We begin with an antibody Fv sitting against protein E6 of Taupapillomavirus 1, its heavy and light chains flanking one helix and reaching into the neighbouring loops. The structures and binding effects we will see, however plausible, are computed predictions, not measurements.

Here is the target: MAKPMRIRSLCEETGSTASSILISCIFCLKLLTEEEKLLFDRKFLSLVWRGDSPFGICERCCWQRAQLDCILNRDCCLEADGVQALFQRPLCSLIVRCMCCLRPLSLEEKNWCAATGQTFMLVRRHWRSTCPTCLASL

And here is the starting antibody: VH: EVQLVESGAEVKKPGASVKVSCKASGYTSTDALITWVRQAPGQGLEWMGWIKFNNGSTNYAQRLQGRVTMTTDTSTSTAYMELRSLRSDDTAVYYCARYSEELYKDGQNKGPPWGQGTLVTVSS VL: DIQMTQSPSSLSASVGDRVTITCRASQSVTFFLNWYQQKPGKAPKLLISAVKFLESGVPSRFSGSGSGTDFTLTISSLQPDDFATYYCQQYYSKAWTFGQGTKLEIK

A model of the two together, with the target as the first chain:
Amino acid sequence: MAKPMRIRSLCEETGSTASSILISCIFCLKLLTEEEKLLFDRKFLSLVWRGDSPFGICERCCWQRAQLDCILNRDCCLEADGVQALFQRPLCSLIVRCMCCLRPLSLEEKNWCAATGQTFMLVRRHWRSTCPTCLASL
Amino acid sequence: EVQLVESGAEVKKPGASVKVSCKASGYTSTDALITWVRQAPGQGLEWMGWIKFNNGSTNYAQRLQGRVTMTTDTSTSTAYMELRSLRSDDTAVYYCARYSEELYKDGQNKGPPWGQGTLVTVSS
Amino acid sequence: DIQMTQSPSSLSASVGDRVTITCRASQSVTFFLNWYQQKPGKAPKLLISAVKFLESGVPSRFSGSGSGTDFTLTISSLQPDDFATYYCQQYYSKAWTFGQGTKLEIK
Repeated sequence: MAKPMRIRSLCEETGSTASSILISCIFCLKLLTEEEKLLFDRKFLSLVWRGDSPFGICERCCWQRAQLDCILNRDCCLEADGVQALFQRPLCSLIVRCMCCLRPLSLEEKNWCAATGQTFMLVRRHWRSTCPTCLASL
Repeated sequence: EVQLVESGAEVKKPGASVKVSCKASGYTSTDALITWVRQAPGQGLEWMGWIKFNNGSTNYAQRLQGRVTMTTDTSTSTAYMELRSLRSDDTAVYYCARYSEELYKDGQNKGPPWGQGTLVTVSS
Repeated sequence: DIQMTQSPSSLSASVGDRVTITCRASQSVTFFLNWYQQKPGKAPKLLISAVKFLESGVPSRFSGSGSGTDFTLTISSLQPDDFATYYCQQYYSKAWTFGQGTKLEIK
């Protein structure tokens, strides 16, 4: 059987809850909090399996790795009209993740980024911008 | 843990060139970015440029365009910075720093490693 | 190039003081802003990444805030080990730039 990629699915298979299941961060090895486990699934991130042990990512490591990824793997930065013009694709057809927390942006959030002049960054051939939640928390 | 060792201090005359090396030891990834930063005596930090270790891609500070070249040697895990047409105001300590995937592994790294610095003195 | 301007250029303070150092960018760098600490004769040390995230081993008395063009480094209760020069640095553009530095001295 394929191993679950979401914490929710793992909980269903094992009869656990987000509060009871123990998931370690793949980078720092600390246990994820209940909130971090819920956020992991909301971000559409995938569990990494080492043998029978599932690993996720905590919020601190998620931010650190997202920033390192921008340093190592950034290709370009554009505003929304530049992205659409250069790649001839509308925002609704683009998958964009937050460059801080890696959560996928909704169409409404992508439109907000365009309207407020937020930067769209190409990292590892995938688009990143800043979600309103992360920007507000700064 | 990655450690960076730079080449020794150098004394140069105006118009000459200098090439500083930055060798990484320990476990290293080829997916790395090396940045060079210099600091004149009593002055602040000045970014010089970076080079991506695996493909040689570079970006240089505008003030140094045309005078600086950064290269790498993957077989020795060494980065090089060459500054040409030296002037007295190029007298500085030259630092390298390395960003790579092993940074933050196991949560024990304290940010990117830096070289110890290389003093380059340019005098007549 | 994006210009980074720190204020003040130097600062005298006593152990136990709350210290605030500011950094202003000539255009928005969003949150692509690092803080470095440098002691005399040593290489710089990354203190805070992405405005507010303390690097491993950095004491909790250090904090960072801000976004866009205006950023702040705060030391809540100054300790003897904190006397150093502090630099902000943007990595929003491919051409990185440092602030001119803020020297923090013992009063």

Numbering runs sequentially along each chain, and residues without a chain label are the target's. The central helix runs from about Arg60 to Asn73. Heavy-chain CDR-H3 meets Gln64, Arg65 and Leu68, while the light chain covers Trp63, Gln67, Cys70 and Ile71, along with the loop residues Arg74, Met99 and Cys100. Each round mutates the best design so far, which we call the template.

With heavy-chain Leu33→Arg/Tyr104→Trp/Gly107→Phe, the binder is predicted to hold the target far less firmly. Originally, heavy-chain Leu33 grazes Ile71 and Leu72, heavy-chain Tyr104 rests on Gln64, and heavy-chain Gly107 skims Phe27 and Cys28. The variant has no reliable pose, so added bulk and a charge beside hydrophobic residues are only suspects.

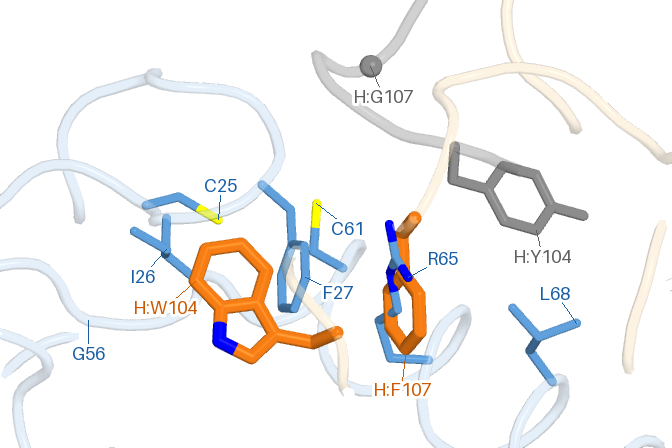
Heavy-chain Tyr104→Trp/Gly107→Phe is overlaid on the earlier pose, with old side chains gray, new ones orange, and target residues including Phe27, Arg65 and Leu68 blue. Dashes in these pictures mark polar contacts in a single prediction; some don't hold up in repeat predictions, and the text doesn't count them.

The interface after heavy-chain Glu101→Leu and light-chain Phe32→Trp/Phe53→Met is plausibly much less stable. In the template, heavy-chain Glu101 hydrogen-bonds to Arg65 through its backbone, light-chain Phe32 nestles against Cys70, Met99 and Met121, and light-chain Phe53 leans on Trp63. Again no trustworthy pose emerges. The larger indole may not fit, but we cannot single it out.

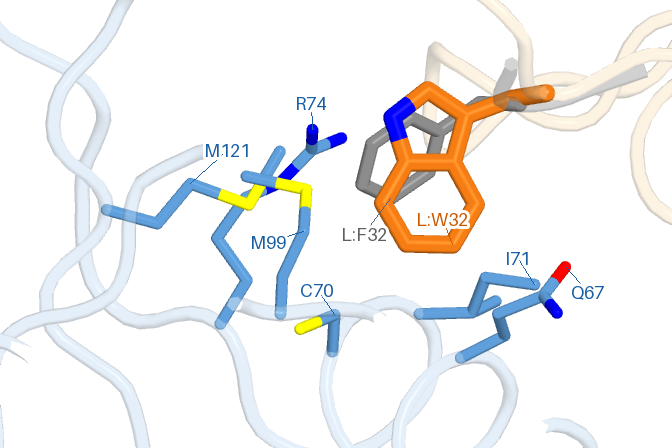
Light-chain Phe32→Trp is shown with the target's Cys70, Ile71, Met99 and Met121.

Predicted binding after heavy-chain Glu101→Asp and light-chain Phe53→Leu improves. The shorter acid, in CDR-H3, keeps the backbone bond to Arg65. The leucine, in CDR-L2, touches Gln64 as well as Trp63, perhaps because a branched side chain settles well on the helix. Heavy-chain Asp106 gains a salt bridge to Arg50, and heavy-chain Lys105 reaches Phe27, though close to the like-charged Arg65. Both mutations enter the template.

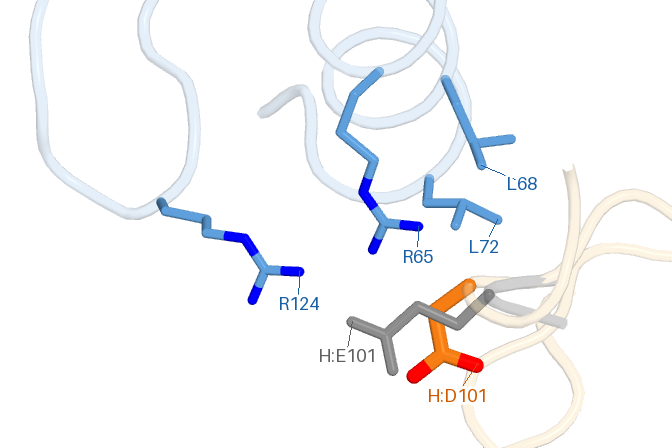
Heavy-chain Glu101→Asp is shown with the target's Arg65, Leu68, Leu72 and Arg124.

Under heavy-chain Tyr104→Trp/Gln108→Lys and light-chain Leu53→Phe, predicted affinity goes down sharply. The tryptophan lies on Arg65 instead of Gln64, the lysine loses the glutamine's faint touch on Phe27, and the phenylalanine keeps Trp63 but lets go of Gln64. CDR-H3 also loses packing on Leu68 and Ile71 and a backbone bond to Arg65, suggesting that the loop is displaced.

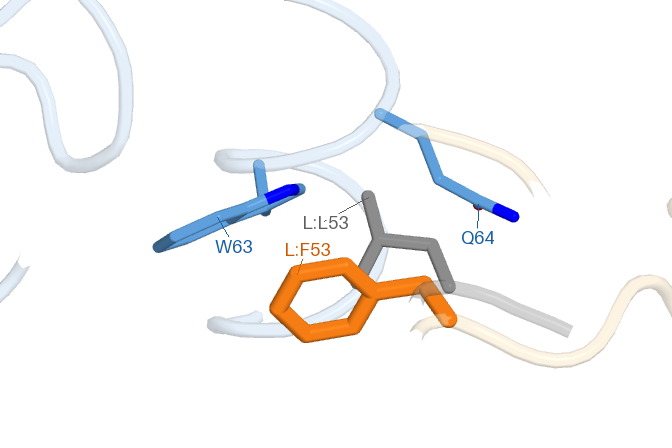
Light-chain Leu53→Phe is shown with the target's Trp63 and Gln64.

With heavy-chain Asp31→Asn/Tyr104→Trp and light-chain Tyr91→Thr, the modelled binder holds the target more firmly. The asparagine, in CDR-H1, trades a salt bridge with Arg124 for a hydrogen bond to Asn73. This time the tryptophan spans Gln64 and Leu68, so its placement seems to depend on its company.

The threonine, in CDR-L3, gives up tyrosine's hydrogen bond to Gln67 but keeps the Ile71 packing and the backbone bond to Arg74. Its smaller size may let the light chain settle closer, since light-chain Phe31 and Ala50 gain backbone bonds to Gln67 and Trp63, respectively. We carry all three mutations forward.

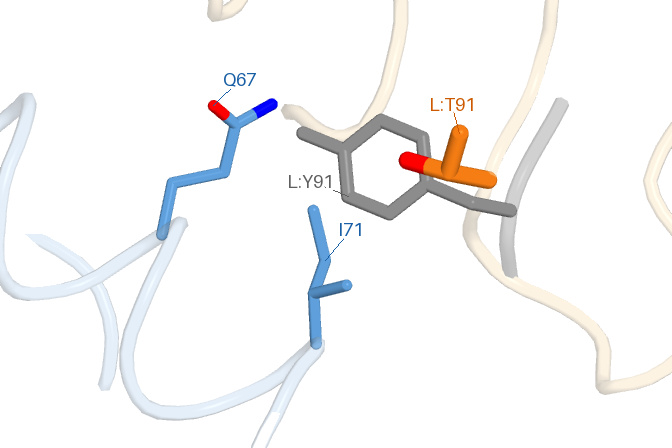
Light-chain Tyr91→Thr is shown with the target's Gln67 and Ile71.

The interface after heavy-chain Leu33→Tyr/Ser100→Ala and light-chain Lys52→Arg is plausibly as stable as before. The tyrosine turns a glancing contact into packing on Ile71 and Leu72 and bonds to the Ile71 backbone. The alanine, like the serine, stays marginal. The arginine keeps Trp63 and adds a bond to the Ser137 backbone. Lost CDR-H3 backbone bonds to Arg65 and Phe27 may offset these gains, and the template stays.

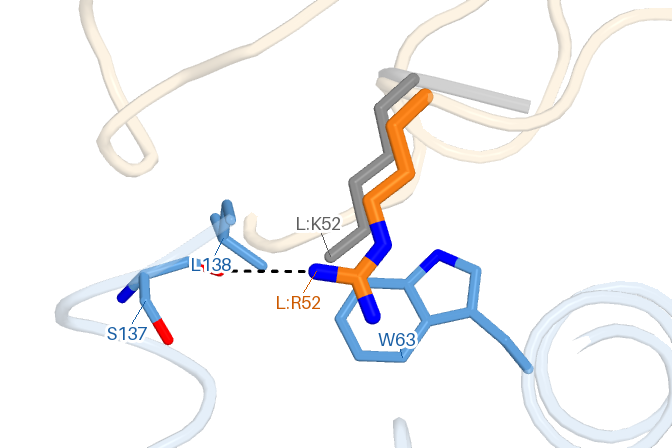
Light-chain Lys52→Arg is shown with the target's Trp63, Ser137 and Leu138.

Modelled binding after heavy-chain Asn31→Ile/Lys105→Gln and light-chain Phe32→Glu deteriorates. The isoleucine exchanges the Asn73 bond for packing on Leu72, and the glutamine removes a repulsion with Arg65 but nearly loses Phe27. The glutamate forms a salt bridge to Arg74, abandoning the ring's contacts with Gln67, Cys70, Ile71, Met99 and Met121. A charge pair is probably poor compensation for uncovering that largely hydrophobic patch.

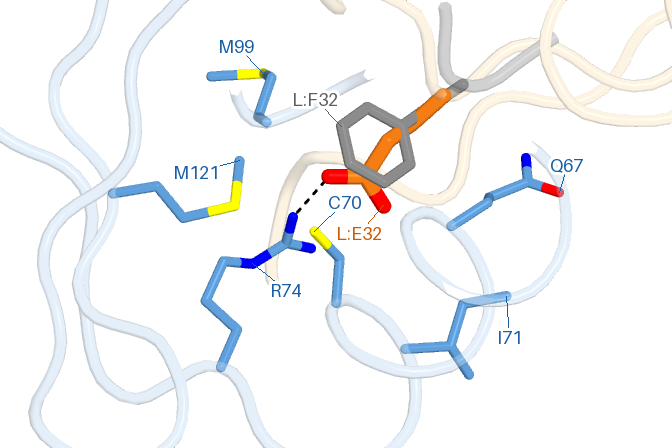
Light-chain Phe32→Glu is shown with the target's Cys70, Ile71, Arg74, Met99 and Met121.

Under light-chain Phe32→Tyr/Ala50→Leu/Thr91→Asn, computed affinity goes down. The tyrosine keeps Gln67, Cys70 and Met99 but loses Ile71 and Met121. The leucine packs against Trp63 and Gln67 at the cost of alanine's backbone bond, and the asparagine loosens threonine's hold on Ile71 and Arg74. Light-chain Phe31 also leaves Gln67, so I suspect this snug region tolerates little added bulk or polarity.

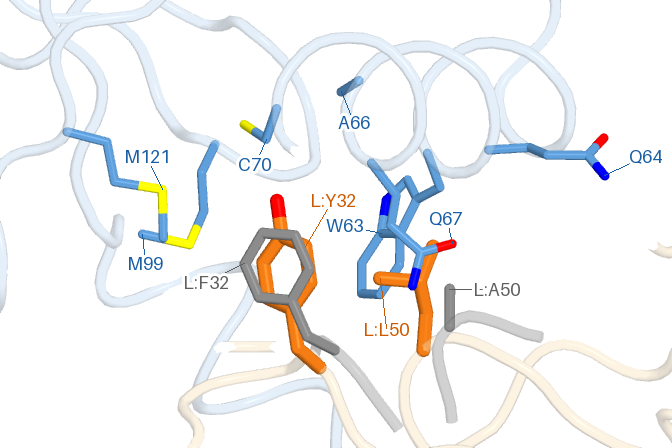
Light-chain Phe32→Tyr/Ala50→Leu is shown with the target's Trp63, Gln67, Cys70 and Met99.

With heavy-chain Asp101→Gln and light-chain Leu53→Met/Tyr92→Asp, the binder is expected to hold the target just as firmly. The glutamine bonds to both the backbone and side chain of Arg65 and lies against Leu68, while the methionine reproduces leucine's packing on Arg60, Trp63 and Gln64. The aspartate keeps the backbone bond to Arg74 but loses Thr119 and Met121. Gains and losses seem to balance, leaving the template unchanged.

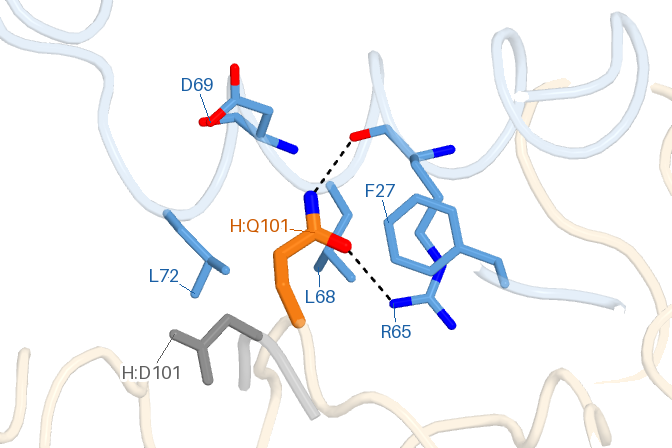
Heavy-chain Asp101→Gln is shown with the target's Arg65, Leu68 and Leu72.

The interface after heavy-chain Asn109→Tyr and light-chain Phe31→Asn/Leu53→Gly is plausibly about as stable as the template's. The tyrosine moves from the fringe of Arg60 and Gln64 to pack and bond with Phe27. The new asparagine loses Ala66 and Met99 but retains Trp63, Cys100 and the backbone bond to Gln67. Glycine replaces leucine's packing with a backbone bond to Gln64. Backbone contacts may cushion the loss of these side chains.

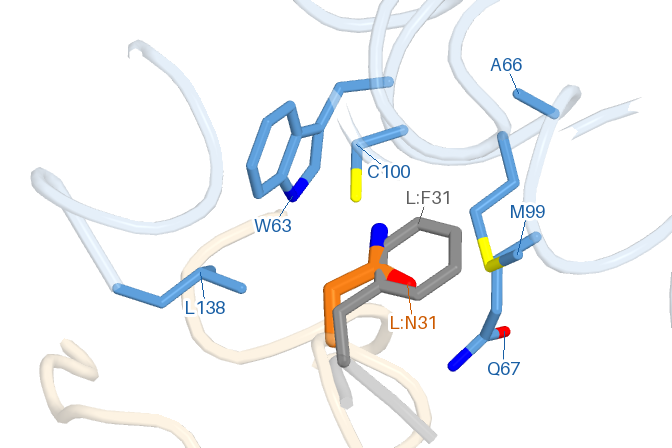
Light-chain Phe31→Asn is shown with the target's Trp63, Gln67, Met99 and Cys100.

Predicted binding after heavy-chain Lys105→Arg and light-chain Phe31→Met/Leu53→Phe remains comparable. The arginine drops the lysine's contacts with Phe27 and Arg65, repulsion included. The methionine loses Trp63 and Ala66 but keeps Met99, Cys100 and the bond to Gln67. The new phenylalanine preserves leucine's contacts and adds Glu59, so a ring can apparently fit here. We keep the template.

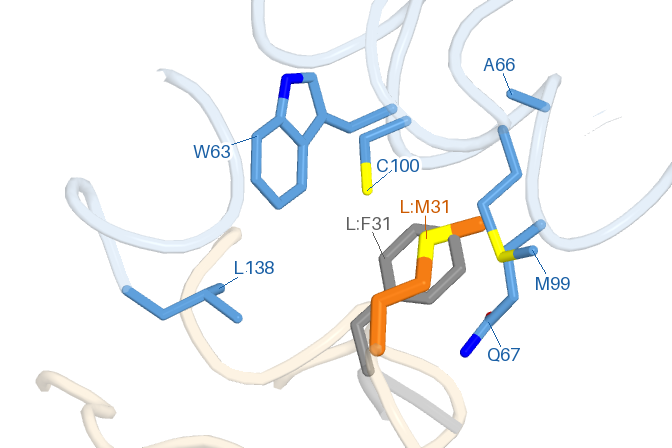
Light-chain Phe31→Met is shown with the target's Trp63, Gln67, Met99 and Cys100.

Under heavy-chain Leu33→Thr and light-chain Phe31→Ile/Tyr92→Leu, expected affinity goes down. The threonine is as peripheral as the leucine it replaces. The new leucine loses Thr119 and Met121, as aspartate did without a net penalty. The isoleucine loses Ala66, Met99 and the backbone bond to Gln67. Asparagine and methionine both kept that bond, so branching next to the backbone may be the trouble.

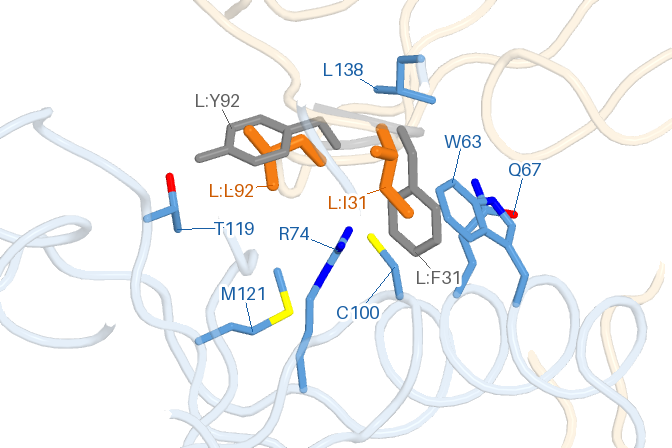
Light-chain Phe31→Ile/Tyr92→Leu is shown with the target's Trp63, Gln67, Arg74 and Thr119.

With heavy-chain Ala32→Phe/Trp104→Thr, the modelled binder holds the target about as firmly. The phenylalanine only brushes Leu72, as alanine does, and the threonine gives up tryptophan's packing on Gln64 and Leu68. Heavy-chain Asp101 gains a salt bridge to Arg65 and contact with Leu72, which may compensate. The template stands, though its tryptophan appears dispensable in this setting.

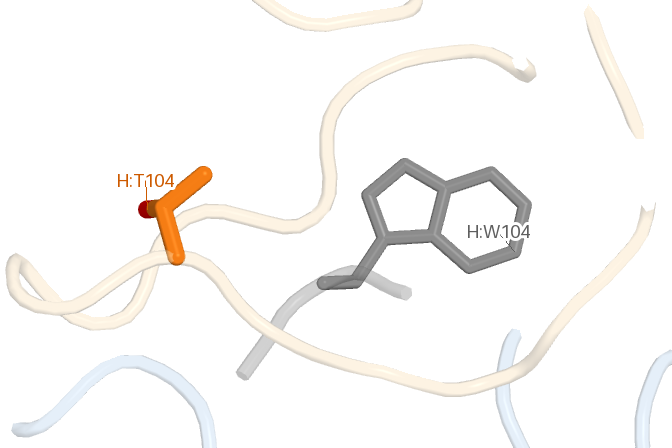
Heavy-chain Trp104→Thr is shown with the old binder overlaid on the new pose, and no target residue near enough to draw.

The interface after heavy-chain Trp104→Tyr/Lys105→Arg and light-chain Glu55→Pro is plausibly no more or less stable. Tyrosine covers Gln64 and Leu68 as tryptophan does. Arginine keeps Phe27, but its positive charge sits near Arg50 as well as Arg65. The proline, at the edge of CDR-L2, swaps a faint contact with Gln64 for one with Arg60. Little changes, and nothing is adopted.

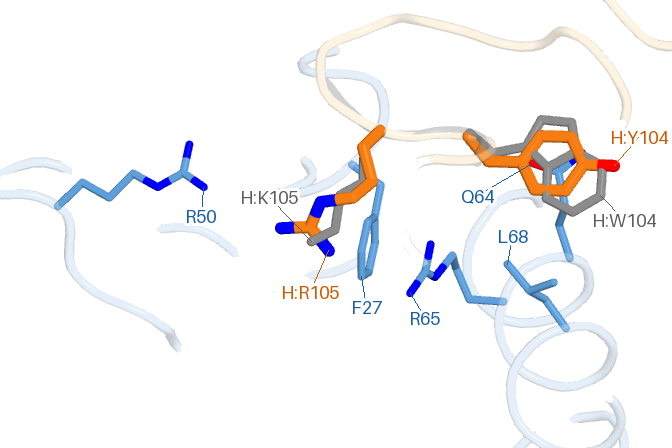
Heavy-chain Trp104→Tyr/Lys105→Arg is shown with the target's Phe27, Arg50, Gln64, Arg65 and Leu68.

Computed binding after heavy-chain Asn109→Tyr/Lys110→Tyr and light-chain Glu55→Pro improves. Heavy-chain Tyr109 packs on Gln64, which the asparagine only grazed. Heavy-chain position 110 makes no lasting contact before or after, and the proline just skims Arg60, so any contribution from them is probably indirect.

CDR-H3 sheds backbone bonds to Arg65 and Phe27, but heavy-chain Asp101 gains a salt bridge to Arg65, heavy-chain Tyr99 regains Leu68, and heavy-chain Trp104 reaches Phe27. Two of these mutations appeared earlier without a net gain, so the combination may matter. All three join the template.

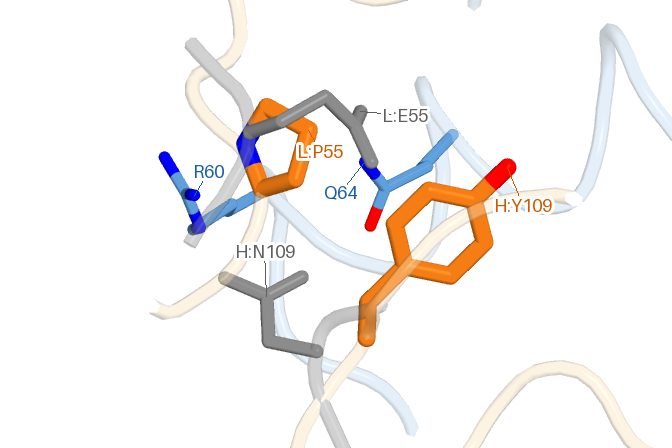
Heavy-chain Asn109→Tyr and light-chain Glu55→Pro are shown with the target's Arg60 and Gln64.

Under heavy-chain Lys52→Arg/Lys105→Arg and light-chain Leu53→Phe, predicted affinity holds steady. Heavy-chain position 52, in CDR-H2, shifts its hydrogen bond from the Arg74 backbone to that of Leu72, while heavy-chain position 105 stays disengaged. The phenylalanine keeps Arg60 and Gln64 but loses Trp63. CDR-H3 gives up some Leu68 packing and picks up Cys28 and Cys61, apparently an even trade, and the template stays.

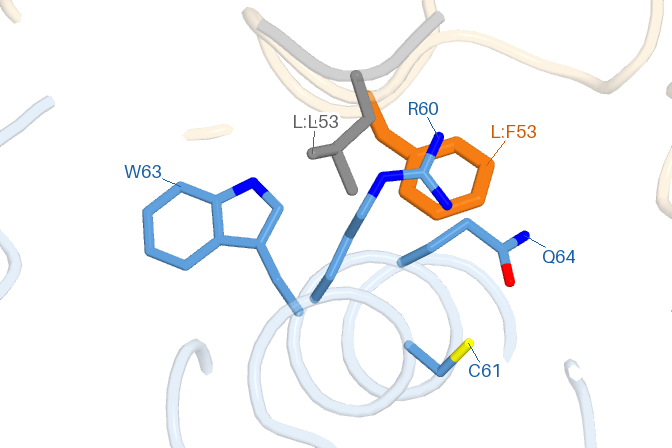
Light-chain Leu53→Phe is shown with the target's Arg60, Cys61, Trp63 and Gln64.

With heavy-chain Asn31→Asp/Trp104→Tyr/Tyr109→Asn, the binder is predicted to hold the target less firmly. Each mutation restores a starting residue. The aspartate loses Asn73, the tyrosine only grazes a surface where tryptophan packed on Phe27, Gln64, Arg65 and Leu68, and the asparagine replaces packing on Gln64 with a hydrogen bond. The salt bridge to Arg65 also goes. The larger rings may now support the loop together, though these reversions cannot be separated.

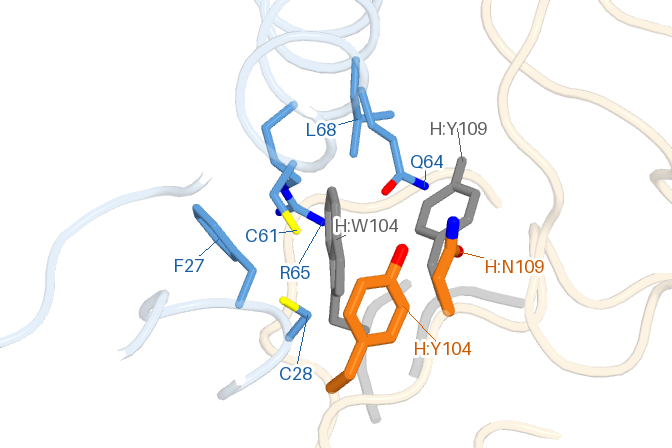
Heavy-chain Trp104→Tyr/Tyr109→Asn is shown with the target's Phe27, Gln64, Arg65 and Leu68.

The best design therefore carries heavy-chain Asp31→Asn/Glu101→Asp/Tyr104→Trp/Asn109→Tyr/Lys110→Tyr and light-chain Phe53→Leu/Glu55→Pro/Tyr91→Thr. It is predicted to bind far better than the start, with a confidently modelled interface.

Here is its sequence: VH: EVQLVESGAEVKKPGASVKVSCKASGYTSTNALITWVRQAPGQGLEWMGWIKFNNGSTNYAQRLQGRVTMTTDTSTSTAYMELRSLRSDDTAVYYCARYSDELWKDGQYYGPPWGQGTLVTVSS VL: DIQMTQSPSSLSASVGDRVTITCRASQSVTFFLNWYQQKPGKAPKLLISAVKLLPSGVPSRFSGSGSGTDFTLTISSLQPDDFATYYCQQTYSKAWTFGQGTKLEIK

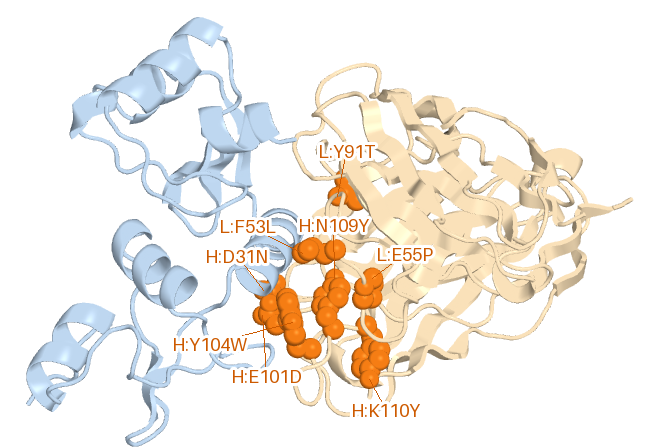
The whole final complex shows the target in pale blue, the binder in pale orange, and side chains that differ from the start as orange spheres.

So what does this target want? Remembering that no mutation was tested alone, the predictions favor covering the helix from both sides. On one side, they favor aromatic rings at heavy-chain 104 and 109 over Gln64 and its surroundings, hydrophobic heavy-chain Tyr99 and Leu103 on Leu68, a short acid at heavy-chain 101 facing Arg65, and a neutral amide at heavy-chain 31 for Asn73.

On the other side, they favor phenylalanine at light-chain 32 against Cys70, Ile71 and Met99, since every design replacing it fares worse. Compact residues suit light-chain 50 and 91, with alanine and threonine preserving backbone bonds to Trp63 and Arg74. Light-chain 31 accepts phenylalanine, methionine or asparagine, all of which keep the backbone bond to Gln67, and light-chain 53 is permissive, with leucine a good choice.

The predictions argue against charge or extra bulk on the Met99 patch, against crowding the light chain near Gln67, and against adding contacts that cost CDR-H3 its hold on the helix.